User: The target is a bacterial lysophospholipase, and the binder is a nanobody facing a patch of its strands and loops.

Target: MLTSVERLLFVRGVPIFKELRDDFLVRLASVMDELSFPNEHSIFTEGQEGRALYIVVSGRVRVHIGDRNLAELGKGTCFGEMSLFDAEPRSATVSTLETCECLILTQMQLYDAIDETPGIAINIIRLLSRRIRELNQKLNPPTPTVAGNKVVELRPSAG

Starting nanobody: QVQLVESGGGLVQAGGSLRLSCAASGFTVSDNTMGWYRQAPGKQRELVAAIFRSGGTLYADFVEGRFTISRGNAKNTVYLQMNSLSVEDTAVYYCATYMRRRGEPSRWYWGQGTQVTVSS

How do they meet?

Reply: The site centres on the target's strand from D33 to F37 and the loop after it, which the nanobody meets with both CDR and framework residues. Numbering runs sequentially along each chain, not by an antibody scheme. Every structure and outcome here is a model's plausible estimate, and none is measured.

User: What does the substitution T33R do?

Reply: Predicted binding is unchanged. The binder's T33, in CDR1, hydrogen-bonds to the backbone of target E34. Arginine keeps that bond, lies against E34 and forms salt bridges with target E34 and E101, while binder Y98 loses contact with E101. The gains and loss may cancel, and the starting design remains the running best.

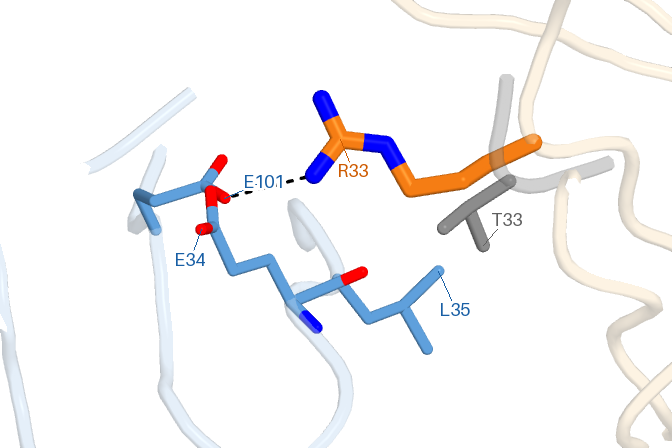
T33R beside target E34, L35 and E101, with the old side chain gray, the new one orange and target residues blue. In every panel, a dashed line is a polar contact in that particular model; the discussion ignores those that don't recur across predictions.

User: And W108L?

Reply: It scores far below the running best. W108, in the binder's CDR3, rests against target S36, F37 and P38 and hydrogen-bonds to T99. With leucine, the model cannot place the nanobody reliably, perhaps because leucine offers neither the broad ring nor its hydrogen-bond donor.

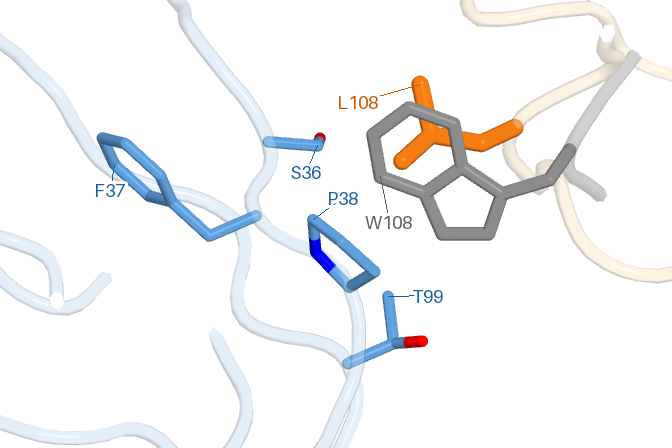
W108L laid onto the earlier design's pose, with target S36, F37, P38 and T99.

User: What about N32Y?

Reply: It is predicted to be neutral and is not kept. Neither side chain at this CDR1 position makes lasting contact with the target, so the added ring seems to have nothing to engage.

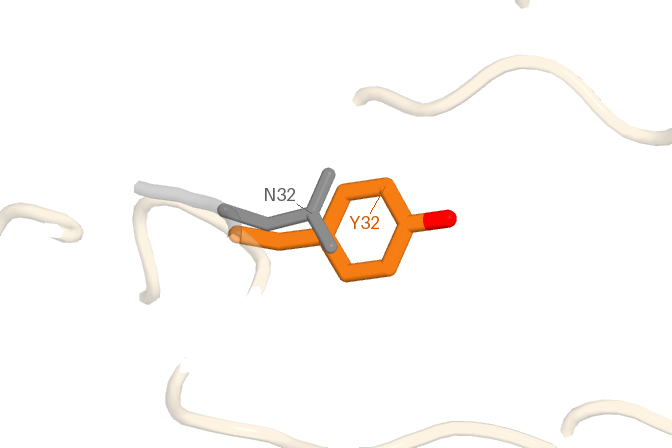
N32Y, with no target residue near enough to draw.

User: How does W108G fare?

Reply: Predicted binding is sharply reduced. Glycine removes the whole side chain that covers target S36 to P38 and bonds to T99, and no dependable complex emerges. It may also loosen CDR3.

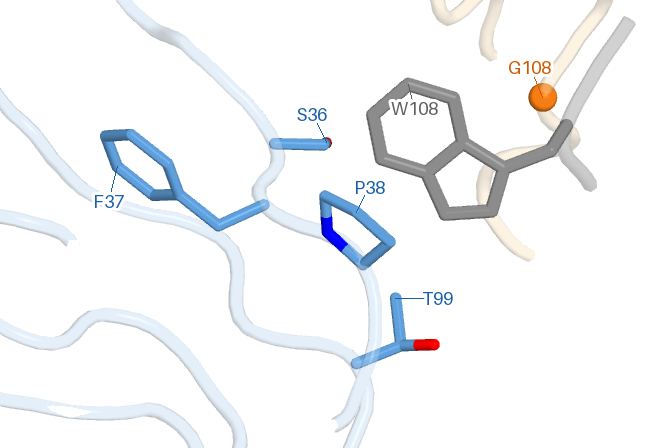
W108G with target S36, F37, P38 and T99.

User: What happens with R53W?

Reply: It is predicted to be tolerated, with no gain, so arginine stays. Both residues at this CDR2 position lean on the target's first residue, M1. That contact appears indifferent to whether its partner is charged or aromatic.

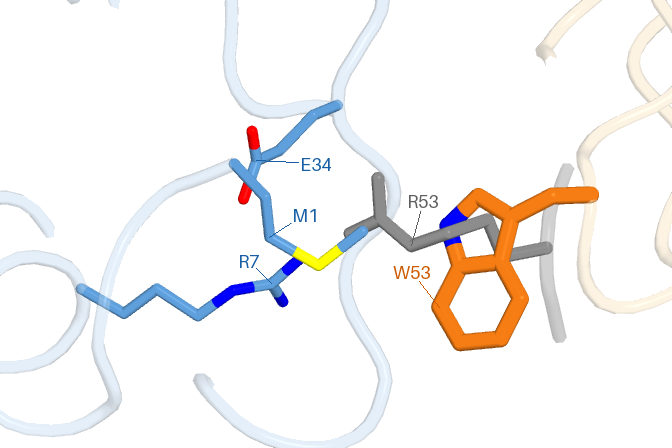
R53W near target M1, R7 and E34.

User: And W108V?

Reply: This variant is much less likely to bind, by the model, and its placement is uncertain. Valine is hydrophobic but probably too short to cover target S36 to P38 as tryptophan does, and its side chain cannot hydrogen-bond to T99.

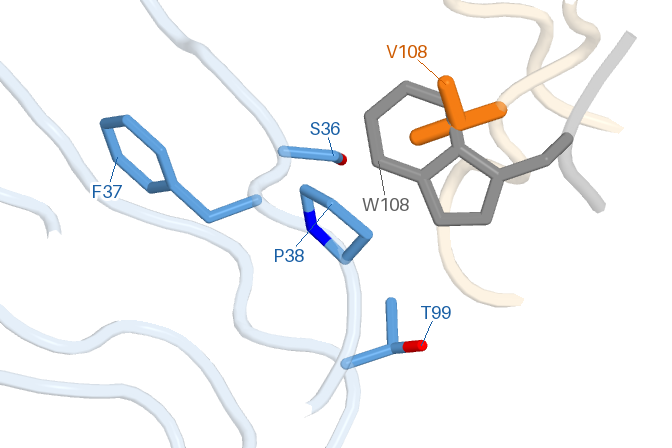
W108V beside target S36, F37, P38 and T99.

User: What does Y98L do?

Reply: Predicted binding is improved, making this the running best. The binder's Y98, in CDR3, presses against target S36, T99 and E101, whereas leucine only grazes S36 and T99. Reduced contact does not itself explain the gain, though a smaller side chain might relieve crowding.

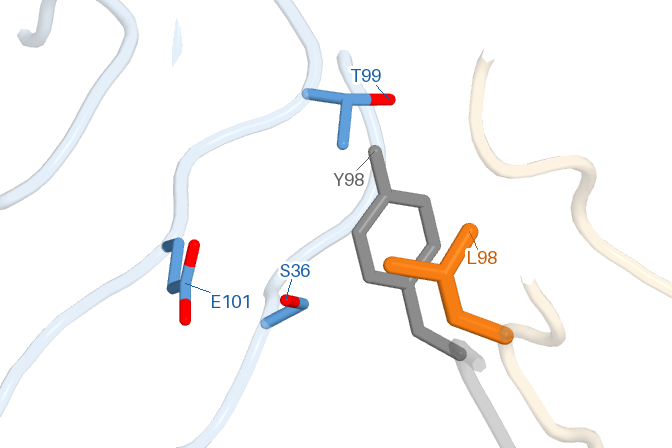
Y98L with target S36, T99 and E101.

User: On that background, what about R53V?

Reply: It scores level with the running best and is not carried forward. Valine gives up the arginine's contact with target M1 and finds no consistent replacement, suggesting that this contact contributes little.

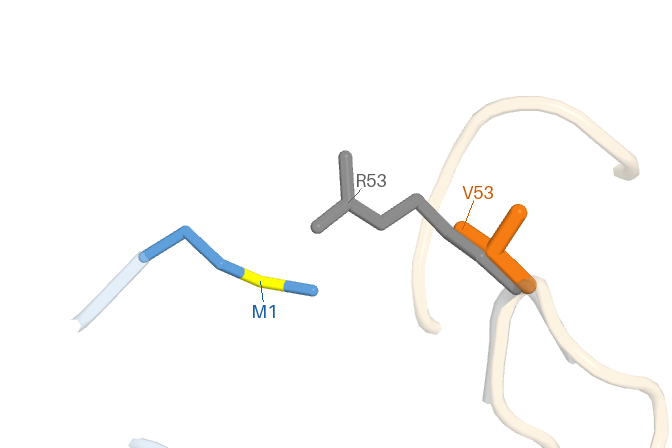
R53V near target M1.

User: And W108R?

Reply: It is predicted to be highly damaging, with no trustworthy binding arrangement. Arginine is long and can donate hydrogen bonds, but its flexible, charged side chain is probably a poor substitute for a flat ring against target F37 and P38.

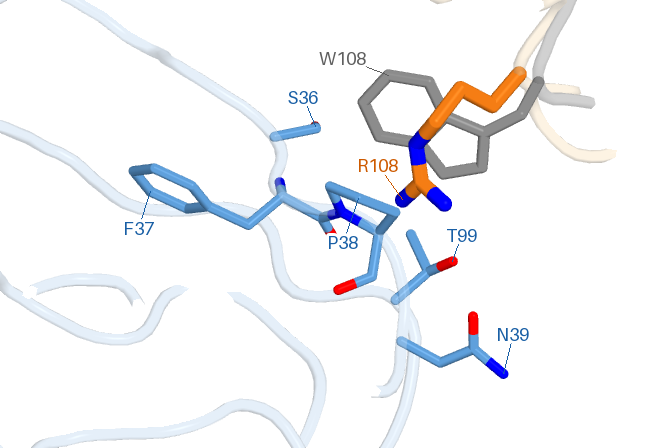
W108R laid onto the earlier design's pose, with target S36, F37, P38, N39 and T99.

User: What comes of T33V+F52L?

Reply: Predicted binding is greatly reduced. In the running best, binder T33 brushes target E34 and L35, while F52, in CDR2, sits against target D33 and L35. The variant has no reliable placement. Losing the hydroxyl, the aromatic ring or both could be responsible, and this step cannot separate them.

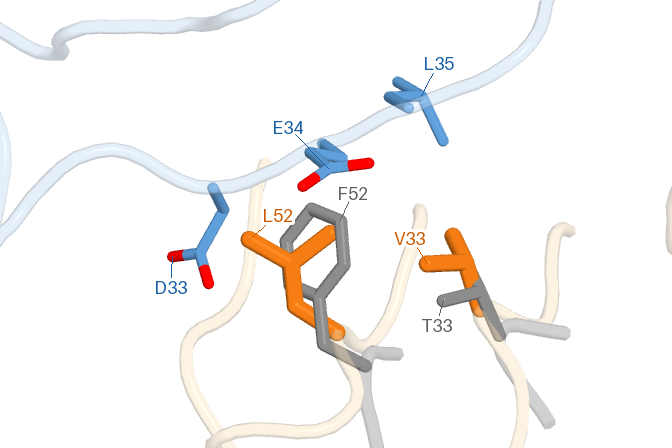
T33V+F52L with target D33, E34 and L35.

User: How about A50D+R100L?

Reply: The pair is predicted to be strongly deleterious, leaving the complex poorly defined. Binder A50, in CDR2, nestles against target L35, while R100, in CDR3, has no regular target partner. A charge beside that leucine could be costly, but so could altering CDR3, and neither substitution appears alone.

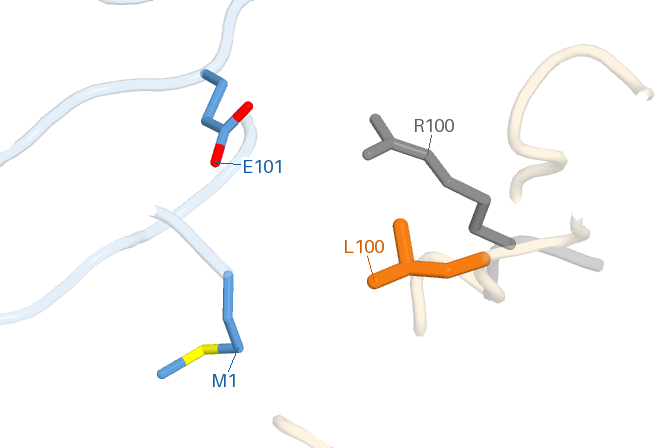
R100L laid onto the earlier design's pose, with target M1 and E101.

User: And R53L+L58Y?

Reply: This pair scores above the running best, and both substitutions join Y98L. Binder position 53 loses its contact with target M1. At position 58, also in CDR2, leucine touches target I104, whereas tyrosine spans L35, Y54 and I104 and hydrogen-bonds to Y54. Binder L47 also gains contact with target L35. Wider coverage of this hydrophobic patch is a plausible explanation, although the step isolates neither substitution.

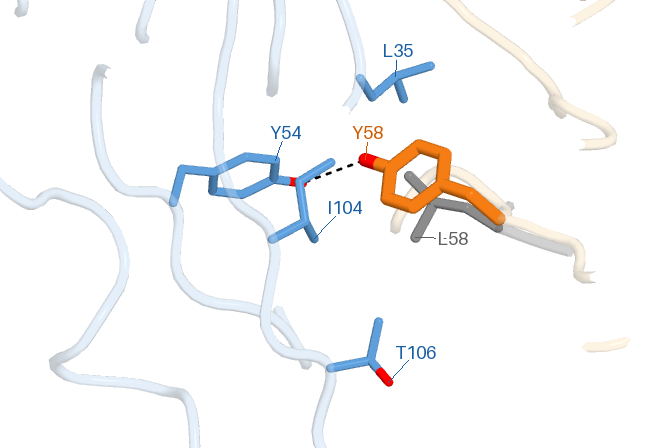
L58Y among target L35, Y54, I104 and T106.

User: What does W108I do here?

Reply: The model makes binding far less likely and settles on no convincing orientation. Isoleucine keeps hydrophobic character, but presumably cannot reproduce the tryptophan's flat contact with target S36 to P38, and it lacks a side-chain donor for T99.

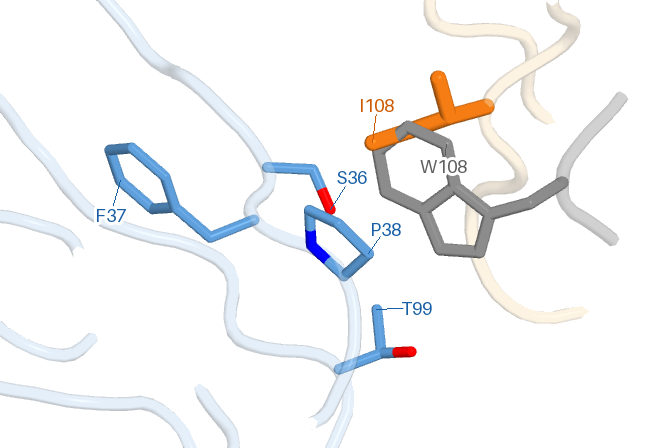
W108I with target S36, F37, P38 and T99.

User: What about Y58F?

Reply: It is predicted to be advantageous and becomes the running best. Removing the hydroxyl ends the hydrogen bond to target Y54, yet the ring still touches L35, Y54 and I104 and now reaches T106. Binder L47 loses its contact with target L35. The hydrogen bond thus looks dispensable, and a nonpolar ring may fit this patch more comfortably.

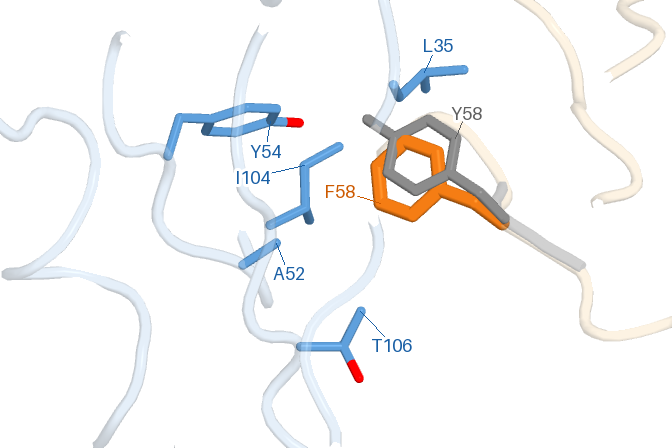
Y58F among target L35, A52, Y54, I104 and T106.

User: And W108N?

Reply: It scores far below the running best, and the model offers no credible complex. Asparagine could donate a hydrogen bond, as tryptophan does to target T99, but its small polar amide probably leaves S36 to P38 poorly covered.

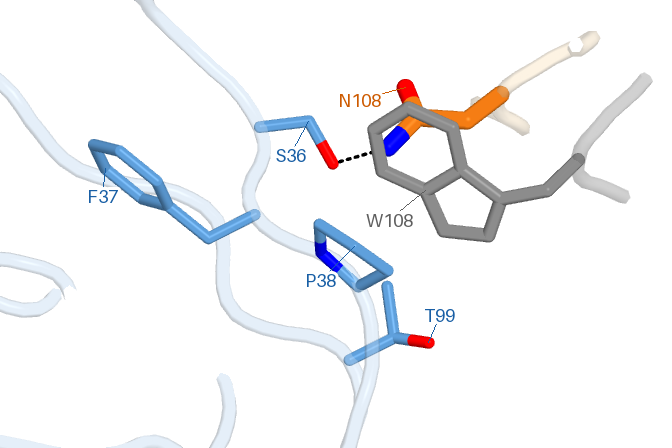
W108N beside target S36, F37, P38 and T99.

User: Which design is best overall?

Reply: The one carrying R53L+L58F+Y98L, whose predicted binding is greatly improved over the start and whose interface is modelled with confidence.

Final nanobody: QVQLVESGGGLVQAGGSLRLSCAASGFTVSDNTMGWYRQAPGKQRELVAAIFLSGGTFYADFVEGRFTISRGNAKNTVYLQMNSLSVEDTAVYYCATLMRRRGEPSRWYWGQGTQVTVSS

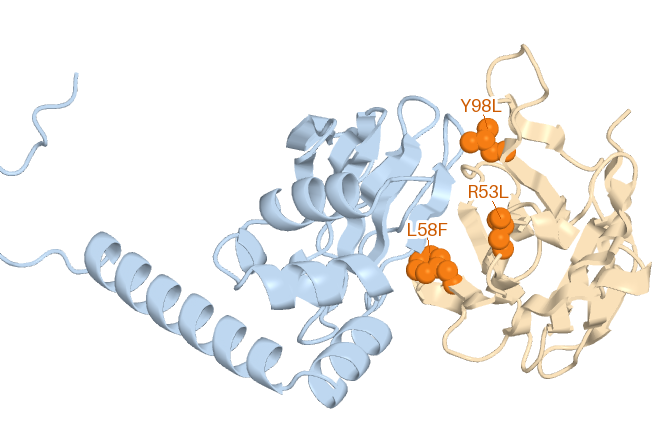
The whole final complex, with the target pale blue, the binder pale orange and side chains that differ from the start as orange spheres.

User: What does this target want from a binder?

Reply: The predictions favor aromatic side chains on two patches. Binder W108 covers target S36 to P38 and bonds to T99. Around target L35 sit the binder's small A50 and aromatic F52 and F58, with F58 extending to target Y54, I104 and T106.

The framework contributes too. In the final model, binder Y37 and W110 touch target P38, L47 meets target F37, and the backbones of R45 and L47 hydrogen-bond to target H41. Binder Q44 bonds to target S95, and D61 forms a salt bridge with target R90.

The predictions prefer leucine to tyrosine at binder position 98, while the single substitutions at 32, 33 and 53 make little difference. They argue against T33V+F52L, A50D+R100L and, most consistently, replacing W108, where glycine and every aliphatic, polar or charged alternative tried greatly reduce predicted binding.